Biochemist: What is the target, and where does the binder sit?

Structural biologist: It is a VapC family toxin from a type II toxin-antitoxin system of Hydrogenophaga sp. The binder, a nanobody, is modelled against a patch of helices and adjoining loops. All structures and binding outcomes here are computational estimates, and none has been measured.

Biochemist: The target sequence is: MITHLLDTNIISYALRPQNQRLAHRLHAAMVDEYVGISVITRAEIRAGQCRMEAQDKRRGAIDQMLDALPTLVWTTQAADLYGEAHTLLMNKGQPIGSLDVQIAVHAMAENLVLVTHNTRHFERIPGLKLEDWMV

The starting nanobody is: DVQLVESGGGLVQPGGSLRLSCAASGDISGAYLYGWYRQAPGKQRELVATIIGFIFNYYADSVKGRFTISRDNAKNTVYLQMNSLRPEDTAVYYCNADGGGLFEDDTDYWGQGTLVTVSS

Modelled complex:
């Protein structure tokens, strides 16, 4: 049962060799099958992959990574929450990037915990449950 | 100063096994991404296997199920376990590393290669 949604940055940090504790935590969560990614995050990863040359060694490994992580589709409930969250942030003069808002409301719509190191941005969204696995 | 040093190549009979090692030193010793490539005489260099971080692996179809890439961070070493070797696996095997992030371009680093010969 998926309970946690990973942002793109936490995945990238887990793959760096200096972040062994984060990597072990992510691996354990994947074995226990409680983590996934938003289709928005999948789109970001695919965009990065498409910029790579055809023989780049990363392309096939990225395919394997995306196969190992459940991808959650973005819903009409997330879309309705996006309108509320976007408007709230704009009215407060505290905008965050559109893709980040889309990932945040996806987590809220599915009642998931968003795993991110960028808690300063995401804590601006009321009702969003956050965990920072870098700490 | 960045160096990749391959070892473990040699002569082996069909059906045999070899374990290749790639020891990394210098600024790339904790590289994000490692790959093994091979080049048979008269052929183009081809990707054999990739490891990203500690978790994600890729294998060419020709070696899938027979070869395993792995990483030992304490030794800054990447391995290629080659089982059920066939004559068509005969090639010079090269280690390759990239120290950039997942989507960051960076300079590729190459070892000098280690020869694997599969022959009776």
């Amino acid at each position: 049962m998926i309970t946690h949604l990973l942002d793109t940055n936490i995945i990238s940090y887990a793959l760096r060799p200096q972040n062994q504790r984060l990597a072990h935590r992510l691996h354990a969560a994947m074995v226990d099958e409680y983590v996934g990614i938003s289709v928005i995050t999948r789109a970001e990863i695919r965009a990065g992959q498409c910029r790579m040359e055809a023989q780049d060694k990363r392309r096939g490994a990225i395919d394997q990574m995306l196969d190992a992580l459940p991808t959650l589709v973005w819903t009409t409930q997330a879309a309705d929450l996006y309108g509320e969250a976007h408007t709230l942030l704009m009215n407060k003069g505290q905008p965050i990037g559109s893709l980040d808002v889309q990932i945040a409301v996806h987590a809220m719509a599915e009642n998931l915990v968003l795993v991110t190191h960028n808690t300063r941005h995401f804590e601006r969204i009321p009702g969003l449950k956050l965990e920072d696995w870098m700490v | 100063d960045v160096q990749l040093v391959e070892s473990g190549g040699g002569l082996v009979q069909p059906g045999g096994s070899l374990r290749l090692s790639c020891a990394a030193s210098g600024d790339i010793s904790g590289a994000y991404l490692y790959g093994w490539y091979r080049q048979a005489p008269g052929k183009q260099r081809e990707l054999v296997a990739t490891i990203i971080g500690f978790i994600f692996n890729y294998y060419a179809d020709s070696v899938k199920g027979r070869f395993t890439i792995s990483r030992d961070n304490a030794k800054n070493t990447v391995y290629l376990q080659m089982n059920s070797l066939r004559p068509e696996d005969t090639a010079v095997y090269y280690c390759n590393a990239d120290g950039g992030g997942l989507f960051e371009d960076d300079t590729d680093y190459w070892g000098q290669g280690t020869l694997v010969t599969v022959s009776s």

Numbering runs sequentially along each chain, with no antibody scheme. Each round mutates the working design, our best nanobody so far. Are Leu33→Tyr and Asp98→Ile expected to increase affinity?

Structural biologist: No, a decrease is expected, so we keep the start. Leu33 in CDR1 rests against target Lys57 and Arg58, while Asp98 in CDR3 grazes that lysine. The variant cannot be placed reliably. Crowding by tyrosine or loss of a negative charge could be responsible.

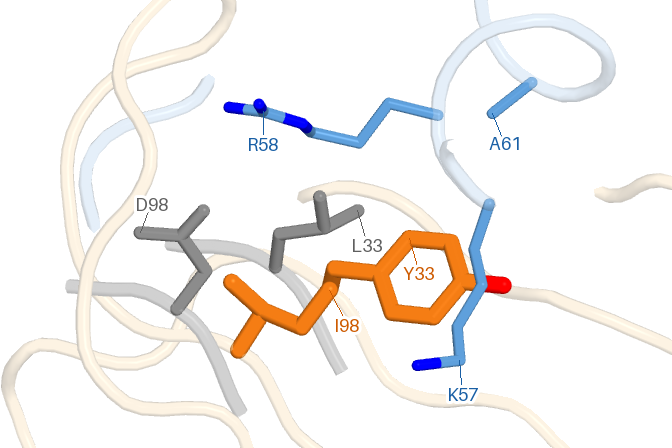
Leu33→Tyr and Asp98→Ile near target Lys57, Arg58 and Ala61, with old side chains gray, new ones orange and target residues blue. The close-ups each come from a single predicted structure, whose polar contacts are dashed; a bond that most other predictions lack is treated as absent in the text.

Biochemist: I only have budget for improvements. Does Tyr32→Asp with Leu33→Val qualify?

Structural biologist: It doesn't; predicted binding is flat, and neither is kept. In CDR1, Tyr32 skims target Leu15 and Pro17, whereas aspartate lies against target Arg16. Valine retains both of leucine's partners, suggesting that a smaller aliphatic residue fits there.

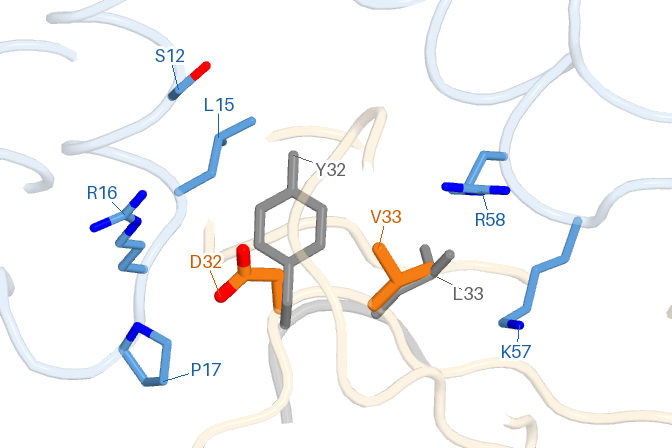
Tyr32→Asp and Leu33→Val near target Arg16, Lys57 and Arg58.

Biochemist: Were the binder to carry Ile55→Leu and Phe103→Leu, how would it fare?

Structural biologist: Likely better, so both enter the working design. In CDR2, Leu55 keeps target His27 and adds Met30. In CDR3, Leu103 keeps target Ile45 and Gly48, loses Met52, and gains a backbone hydrogen bond to Ser12. Leucine's shape may suit either helical surface, but the effects cannot be separated.

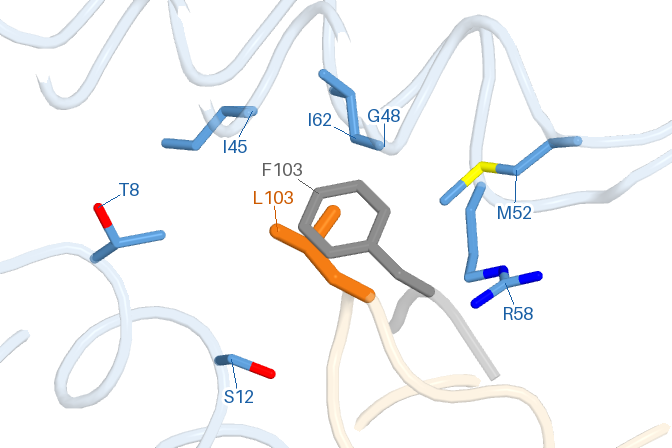
Phe103→Leu near target Ser12, Ile45, Gly48 and Met52.

Biochemist: True or false: Ile28→Thr with Ser29→Phe would favor binding.

Structural biologist: False; predicted binding is far worse, with no dependable pose, and we drop both. In CDR1, Ile28 only brushes target Pro17, and Ser29 has no consistent partner. Those contacts don't explain so large a loss.

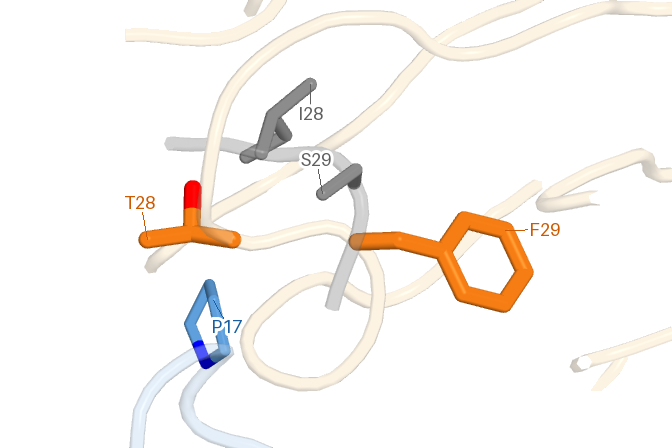
Ile28→Thr and Ser29→Phe, superimposed near target Pro17.

Biochemist: Do Phe56→Ala and Leu103→Pro give the target a stronger partner?

Structural biologist: No, a far weaker one is predicted, without a settled pose, so neither stays. Phe56 in CDR2 covers target Met30, Gln64, Met65 and Ala68, a patch alanine is probably too small to span. Proline restricts the backbone and lacks an amide hydrogen, which might disrupt Leu103's hydrogen bond to target Ser12.

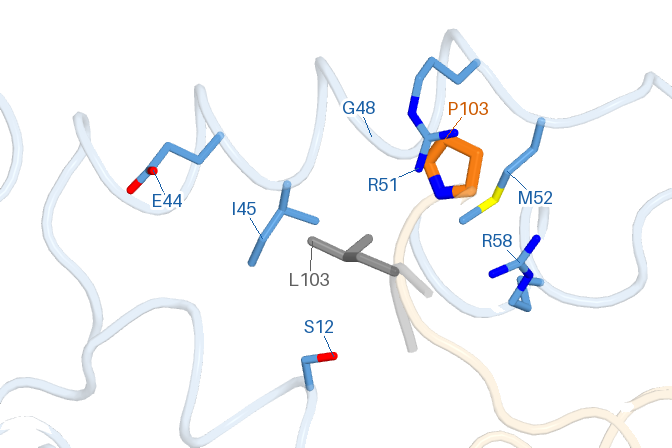
Leu103→Pro, superimposed near target Ser12, Ile45 and Gly48.

Biochemist: Are Tyr32→His, Asn96→Arg and Gly101→Leu expected to raise affinity?

Structural biologist: No, a large decrease is expected, and we discard them. Tyr32 currently touches target Gln20 and Ala23 and hydrogen-bonds to His24. In CDR3, Asn96 hydrogen-bonds to target Lys57, while Gly101 makes only glancing contacts. Arginine might repel that lysine, but with three mutations and no reliable pose, the cause remains open.

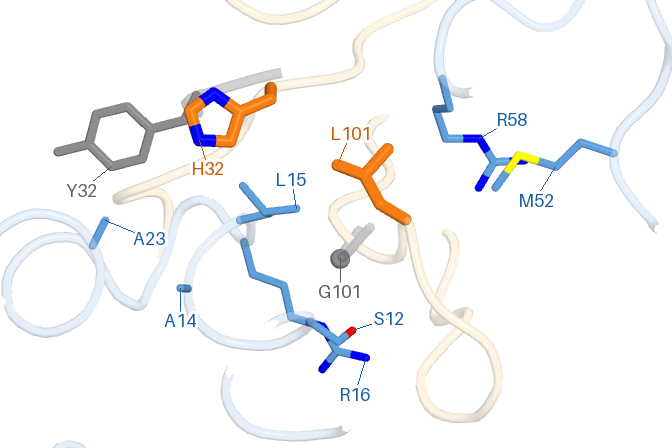
Tyr32→His and Gly101→Leu near target Ser12, Arg16, Ala23 and Arg58.

Biochemist: Do Tyr32→Phe, Leu33→Ile and Asn57→Thr earn a place in my budget?

Structural biologist: They do; predicted binding goes up, and all are carried forward. Without the hydroxyl, Phe32 leaves tyrosine's partners for target Leu15, Arg16 and Pro17, whose hydrocarbon portions may suit a nonpolar ring. Ile33 still meets target Lys57 and Arg58. The binder's Thr57, in CDR2, stays peripheral near target Ala61 and Gln64.

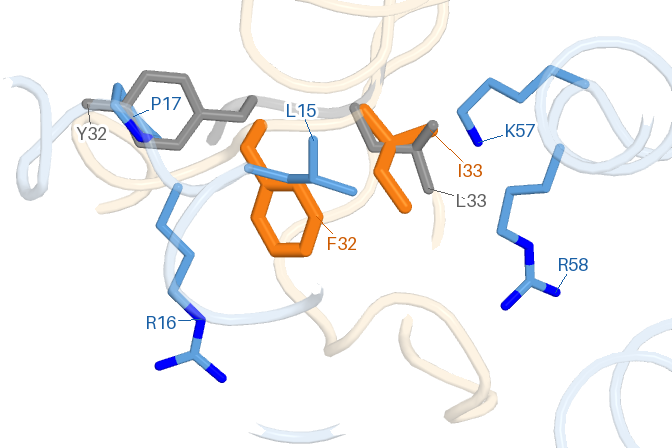
Tyr32→Phe and Leu33→Ile, superimposed near target Leu15, Arg16, Pro17, Lys57 and Arg58.

Biochemist: How would the binder fare with Thr50→Asp?

Structural biologist: Likely far worse, so threonine stays. This CDR2 residue lies against target Lys57 and Ala61 and hydrogen-bonds to the lysine's backbone. The variant has no trustworthy pose. Despite the nearby positive charge, I infer that this snug spot makes it costly to strip water from a carboxylate.

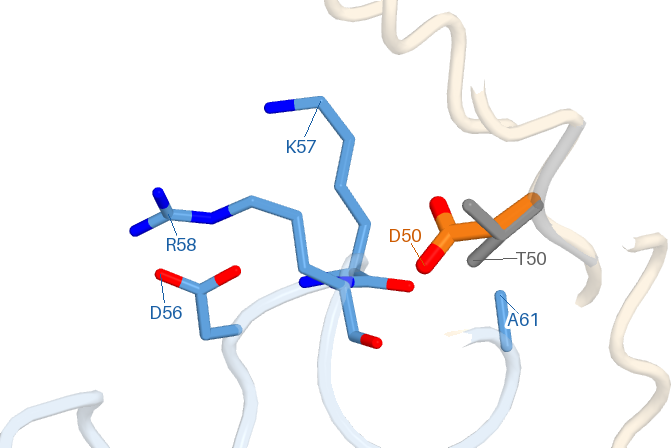
Thr50→Asp, superimposed near target Asp56, Lys57 and Ala61.

Biochemist: True or false: Ile52→Leu would favor binding.

Structural biologist: True, as predicted, and we adopt it. Either side chain at this CDR2 position contacts target Leu15 and Ala61. Elsewhere, binder Asp98 gains a salt bridge to target Lys57, while binder Phe32 loses target Pro17. Moving the branch point outward may let the surfaces settle together better.

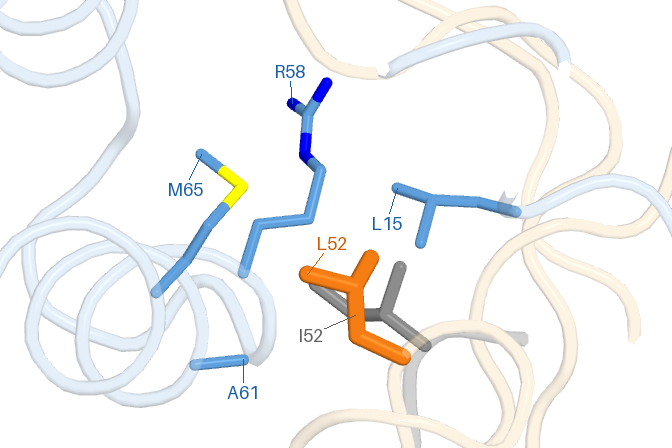
Ile52→Leu near target Leu15, Ala61 and Met65.

Biochemist: Would Gly30→Asp and Asp106→Pro make a stronger partner?

Structural biologist: Yes, a stronger one is predicted, so both stay. Gly30 in CDR1 grazes target Arg16, and aspartate also skims Pro17 and Gln18. In CDR3, Asp106 has no regular partner, while proline brushes target Asp56 and Arg58. Binder Asp105 gains a salt bridge to target Arg51. Charge attraction or a stiffer loop could be helping.

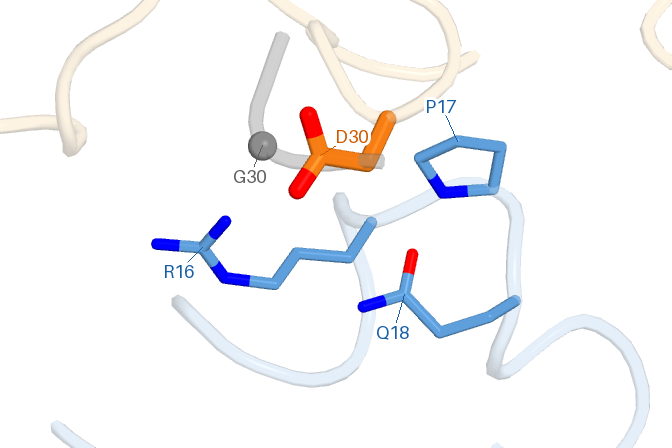
Gly30→Asp near target Arg16, Pro17 and Gln18.

Biochemist: Is Ser29→Phe alone expected to increase affinity?

Structural biologist: No change is expected, and we retain serine. It just reaches target Pro17, whereas the ring finds no lasting contact. This hints that Ile28→Thr drives the earlier pair's loss, perhaps by altering CDR1's shape, although the surrounding sequence now differs.

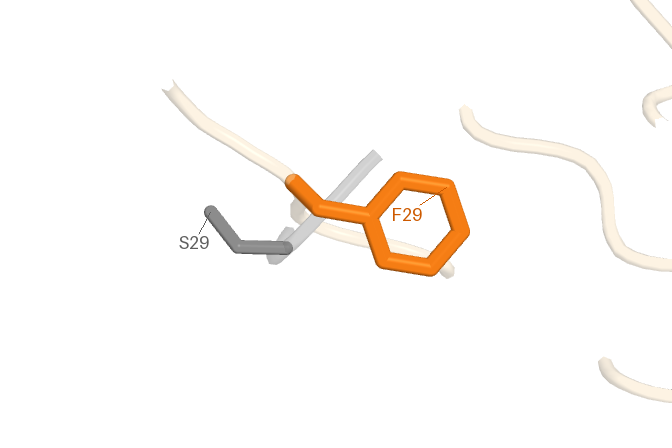
Ser29→Phe, with no target residue close enough to be drawn.

Biochemist: Does Phe54→Leu with Asp108→Ser qualify for the budget?

Structural biologist: It doesn't; computed binding is flat, so we pass. Phe54 in CDR2 leans on target Ala23 and His24, while leucine scarcely reaches Gln20 and Ala23. In CDR3, serine gives up Asp108's salt bridge to target Lys57. Those contacts may be dispensable, or offset by a new hydrogen bond from framework Asn73 to the backbone of target Pro17.

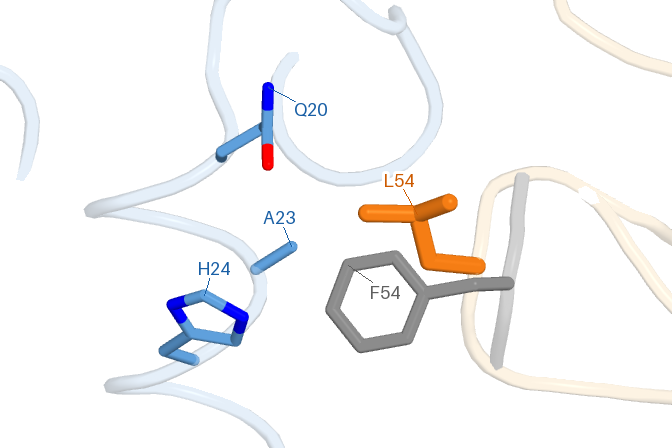
Phe54→Leu near target Gln20, Ala23 and His24.

Biochemist: Were it to carry Phe32→Trp and Phe56→Asp, how would it compare?

Structural biologist: Likely far worse, with no clear pose, and neither is kept. Phe32 sits against target Leu15 and Arg16, where tryptophan could be too bulky. Phe56 covers target Leu15, Met30 and Met65, a greasy patch that probably suits a charged aspartate poorly.

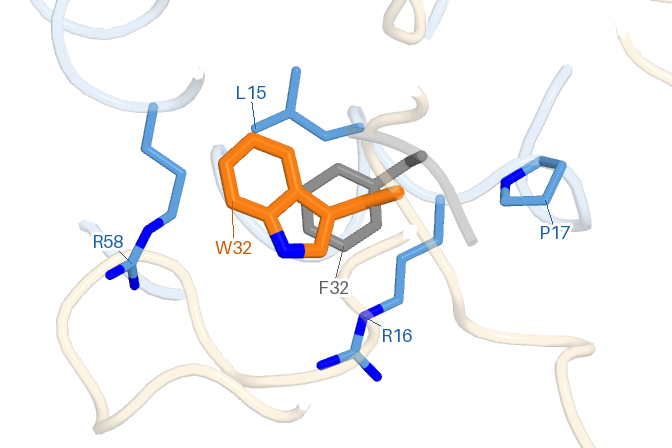
Phe32→Trp near target Leu15, Arg16, Pro17 and Arg58.

Biochemist: True or false: Ser29→Phe, Ala31→Ile and Glu104→Gly would favor binding.

Structural biologist: False; predicted binding is about the same, so the working design stands. Phe29 gains a backbone hydrogen bond to target Gln18, and its CDR1 neighbor at 31 remains marginal near target Pro17. In CDR3, glycine preserves Glu104's hydrogen bond to target Arg58. That bond uses the binder's backbone, which may explain why the side chain seems expendable.

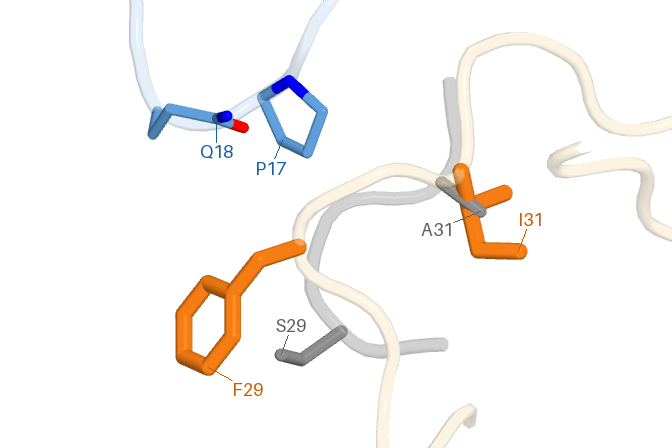
Ser29→Phe and Ala31→Ile, superimposed near target Pro17 and Gln18.

Biochemist: Do Leu52→Thr and Gly53→Arg give the target a stronger partner?

Structural biologist: No, a much weaker one is predicted, so we reject both. Leu52 nestles against target Leu15 and Ala61, and adjacent Gly53 grazes the same target leucine. The variant's placement is uncertain, but threonine offers less nonpolar surface, and arginine may not fit in glycine's space.

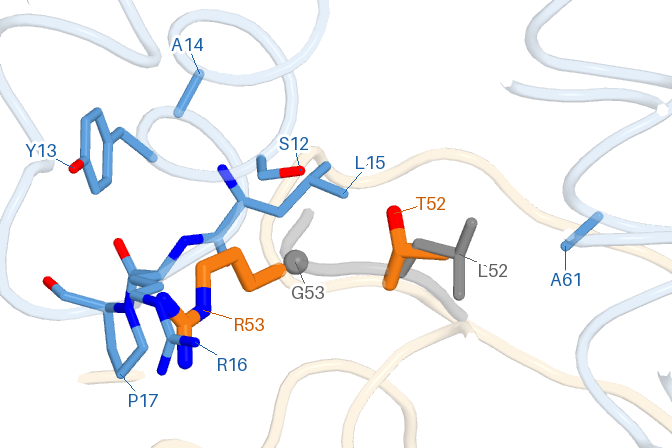
Leu52→Thr and Gly53→Arg, superimposed near target Leu15, Arg16 and Ala61.

Biochemist: Are Ala31→Ile, Gly101→Glu and Asp108→Gln expected to increase affinity?

Structural biologist: Yes, an increase is expected, and all join the working design. Where Gly101 only skims target Arg16, glutamate forms a salt bridge with it. Ile31 stays at the fringe, and Gln108 loses the bridge to target Lys57. The new charge pair is a plausible contributor, though no round isolates it.

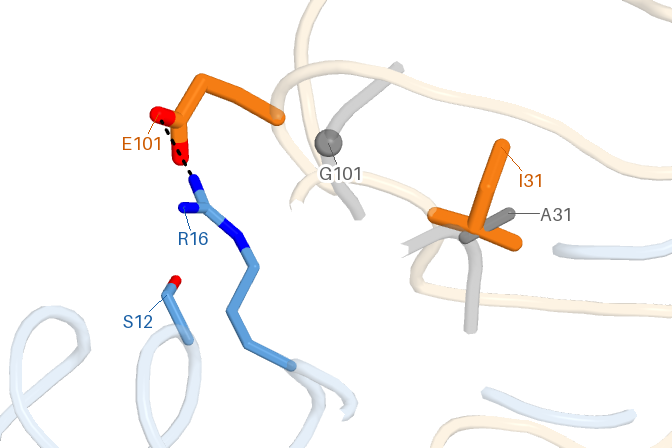
Gly101→Glu and Ala31→Ile near target Ser12 and Arg16.

Biochemist: Is Phe56→Met with Thr57→Asn worth my budget?

Structural biologist: No; predicted binding goes down, and neither is retained. Phe56 spans target Met30 and Met65, whereas methionine loses Met30 and lies along Gln64, Met65 and Ala68. Binder residue 57 brushes target Gln64 either way. A flexible chain may fill this patch less well than a ring, though asparagine could contribute too.

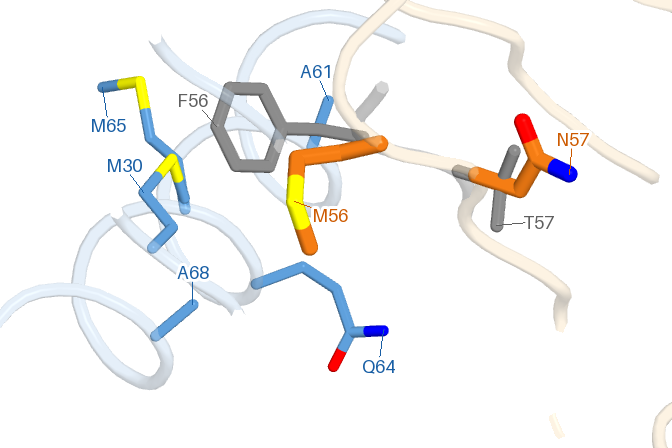
Phe56→Met and Thr57→Asn near target Met30, Gln64, Met65 and Ala68.

Biochemist: How would the binder fare with Ile33→Leu and Gly53→Asp?

Structural biologist: Likely far worse, so we keep neither. Leu33 preserves the contacts with target Lys57 and Arg58. Asp53 presses on target Leu15, which glycine hardly reaches, and binder Phe54 shifts from target Pro17 and Gln20 to His24 and His27. I suspect the charge against a nonpolar surface, but cannot exclude the change at 33.

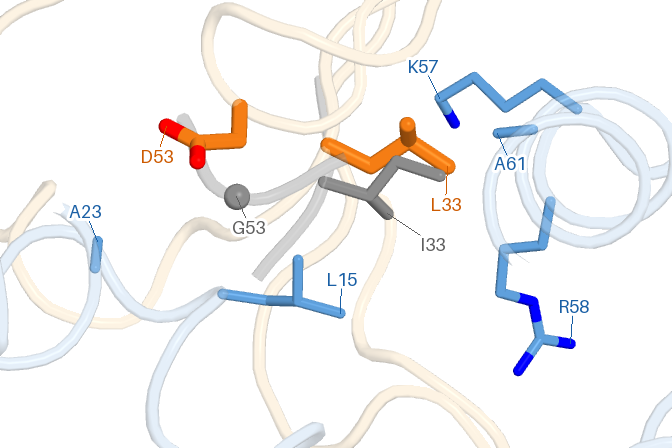
Ile33→Leu and Gly53→Asp near target Leu15, Lys57 and Arg58.

Biochemist: Which design comes out best overall?

Structural biologist: The working design from round sixteen, predicted to bind far better than the start, with a confidently modelled interface. Its sequence is: DVQLVESGGGLVQPGGSLRLSCAASGDISDIFIYGWYRQAPGKQRELVATILGFLFTYYADSVKGRFTISRDNAKNTVYLQMNSLRPEDTAVYYCNADGGELLEDPTQYWGQGTLVTVSS

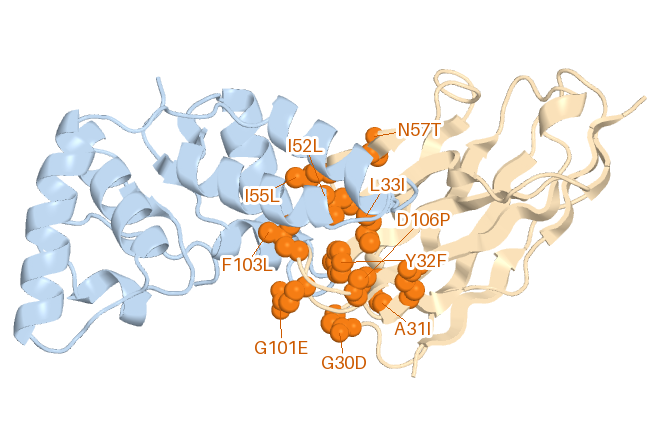
The whole final complex, with the target pale blue, the binder pale orange and side chains that differ from the start as orange spheres.

Biochemist: So what does this target want from a binder?

Structural biologist: The predictions favor nonpolar side chains on its helices. Binder Leu52 covers target Leu15 and Ala61, and is the only improvement isolated as a single mutation. The ring of binder Phe56 covers target Met30 and Met65, and every variant replacing it fares worse, though always alongside another mutation. Binder Leu55 meets target His27, binder Leu102 meets target Leu15 and Ile62, and binder Leu103 meets target Ile45 and Gly48.

They also favor matching both the hydrocarbon stems and the charged tips of the target's basic residues. Around target Lys57, the binder supplies aliphatic Ile33, framework Tyr37 and Leu47, neutral Thr50 and Asn96, and acidic Asp98. Binder Phe32 and Pro106 rest on target Arg58, which also hydrogen-bonds to the CDR3 backbone, while binder Glu101 pairs with target Arg16.

Acid does not help everywhere: the salt bridge from binder position 108 appears dispensable, and aspartate at 50 is strongly disfavored. Less certainly, because the mutations come in groups, the predictions argue against charged replacements for binder Gly53, Phe56 or Asn96, threonine at 28 or 52, a large ring at 33, and proline at 103.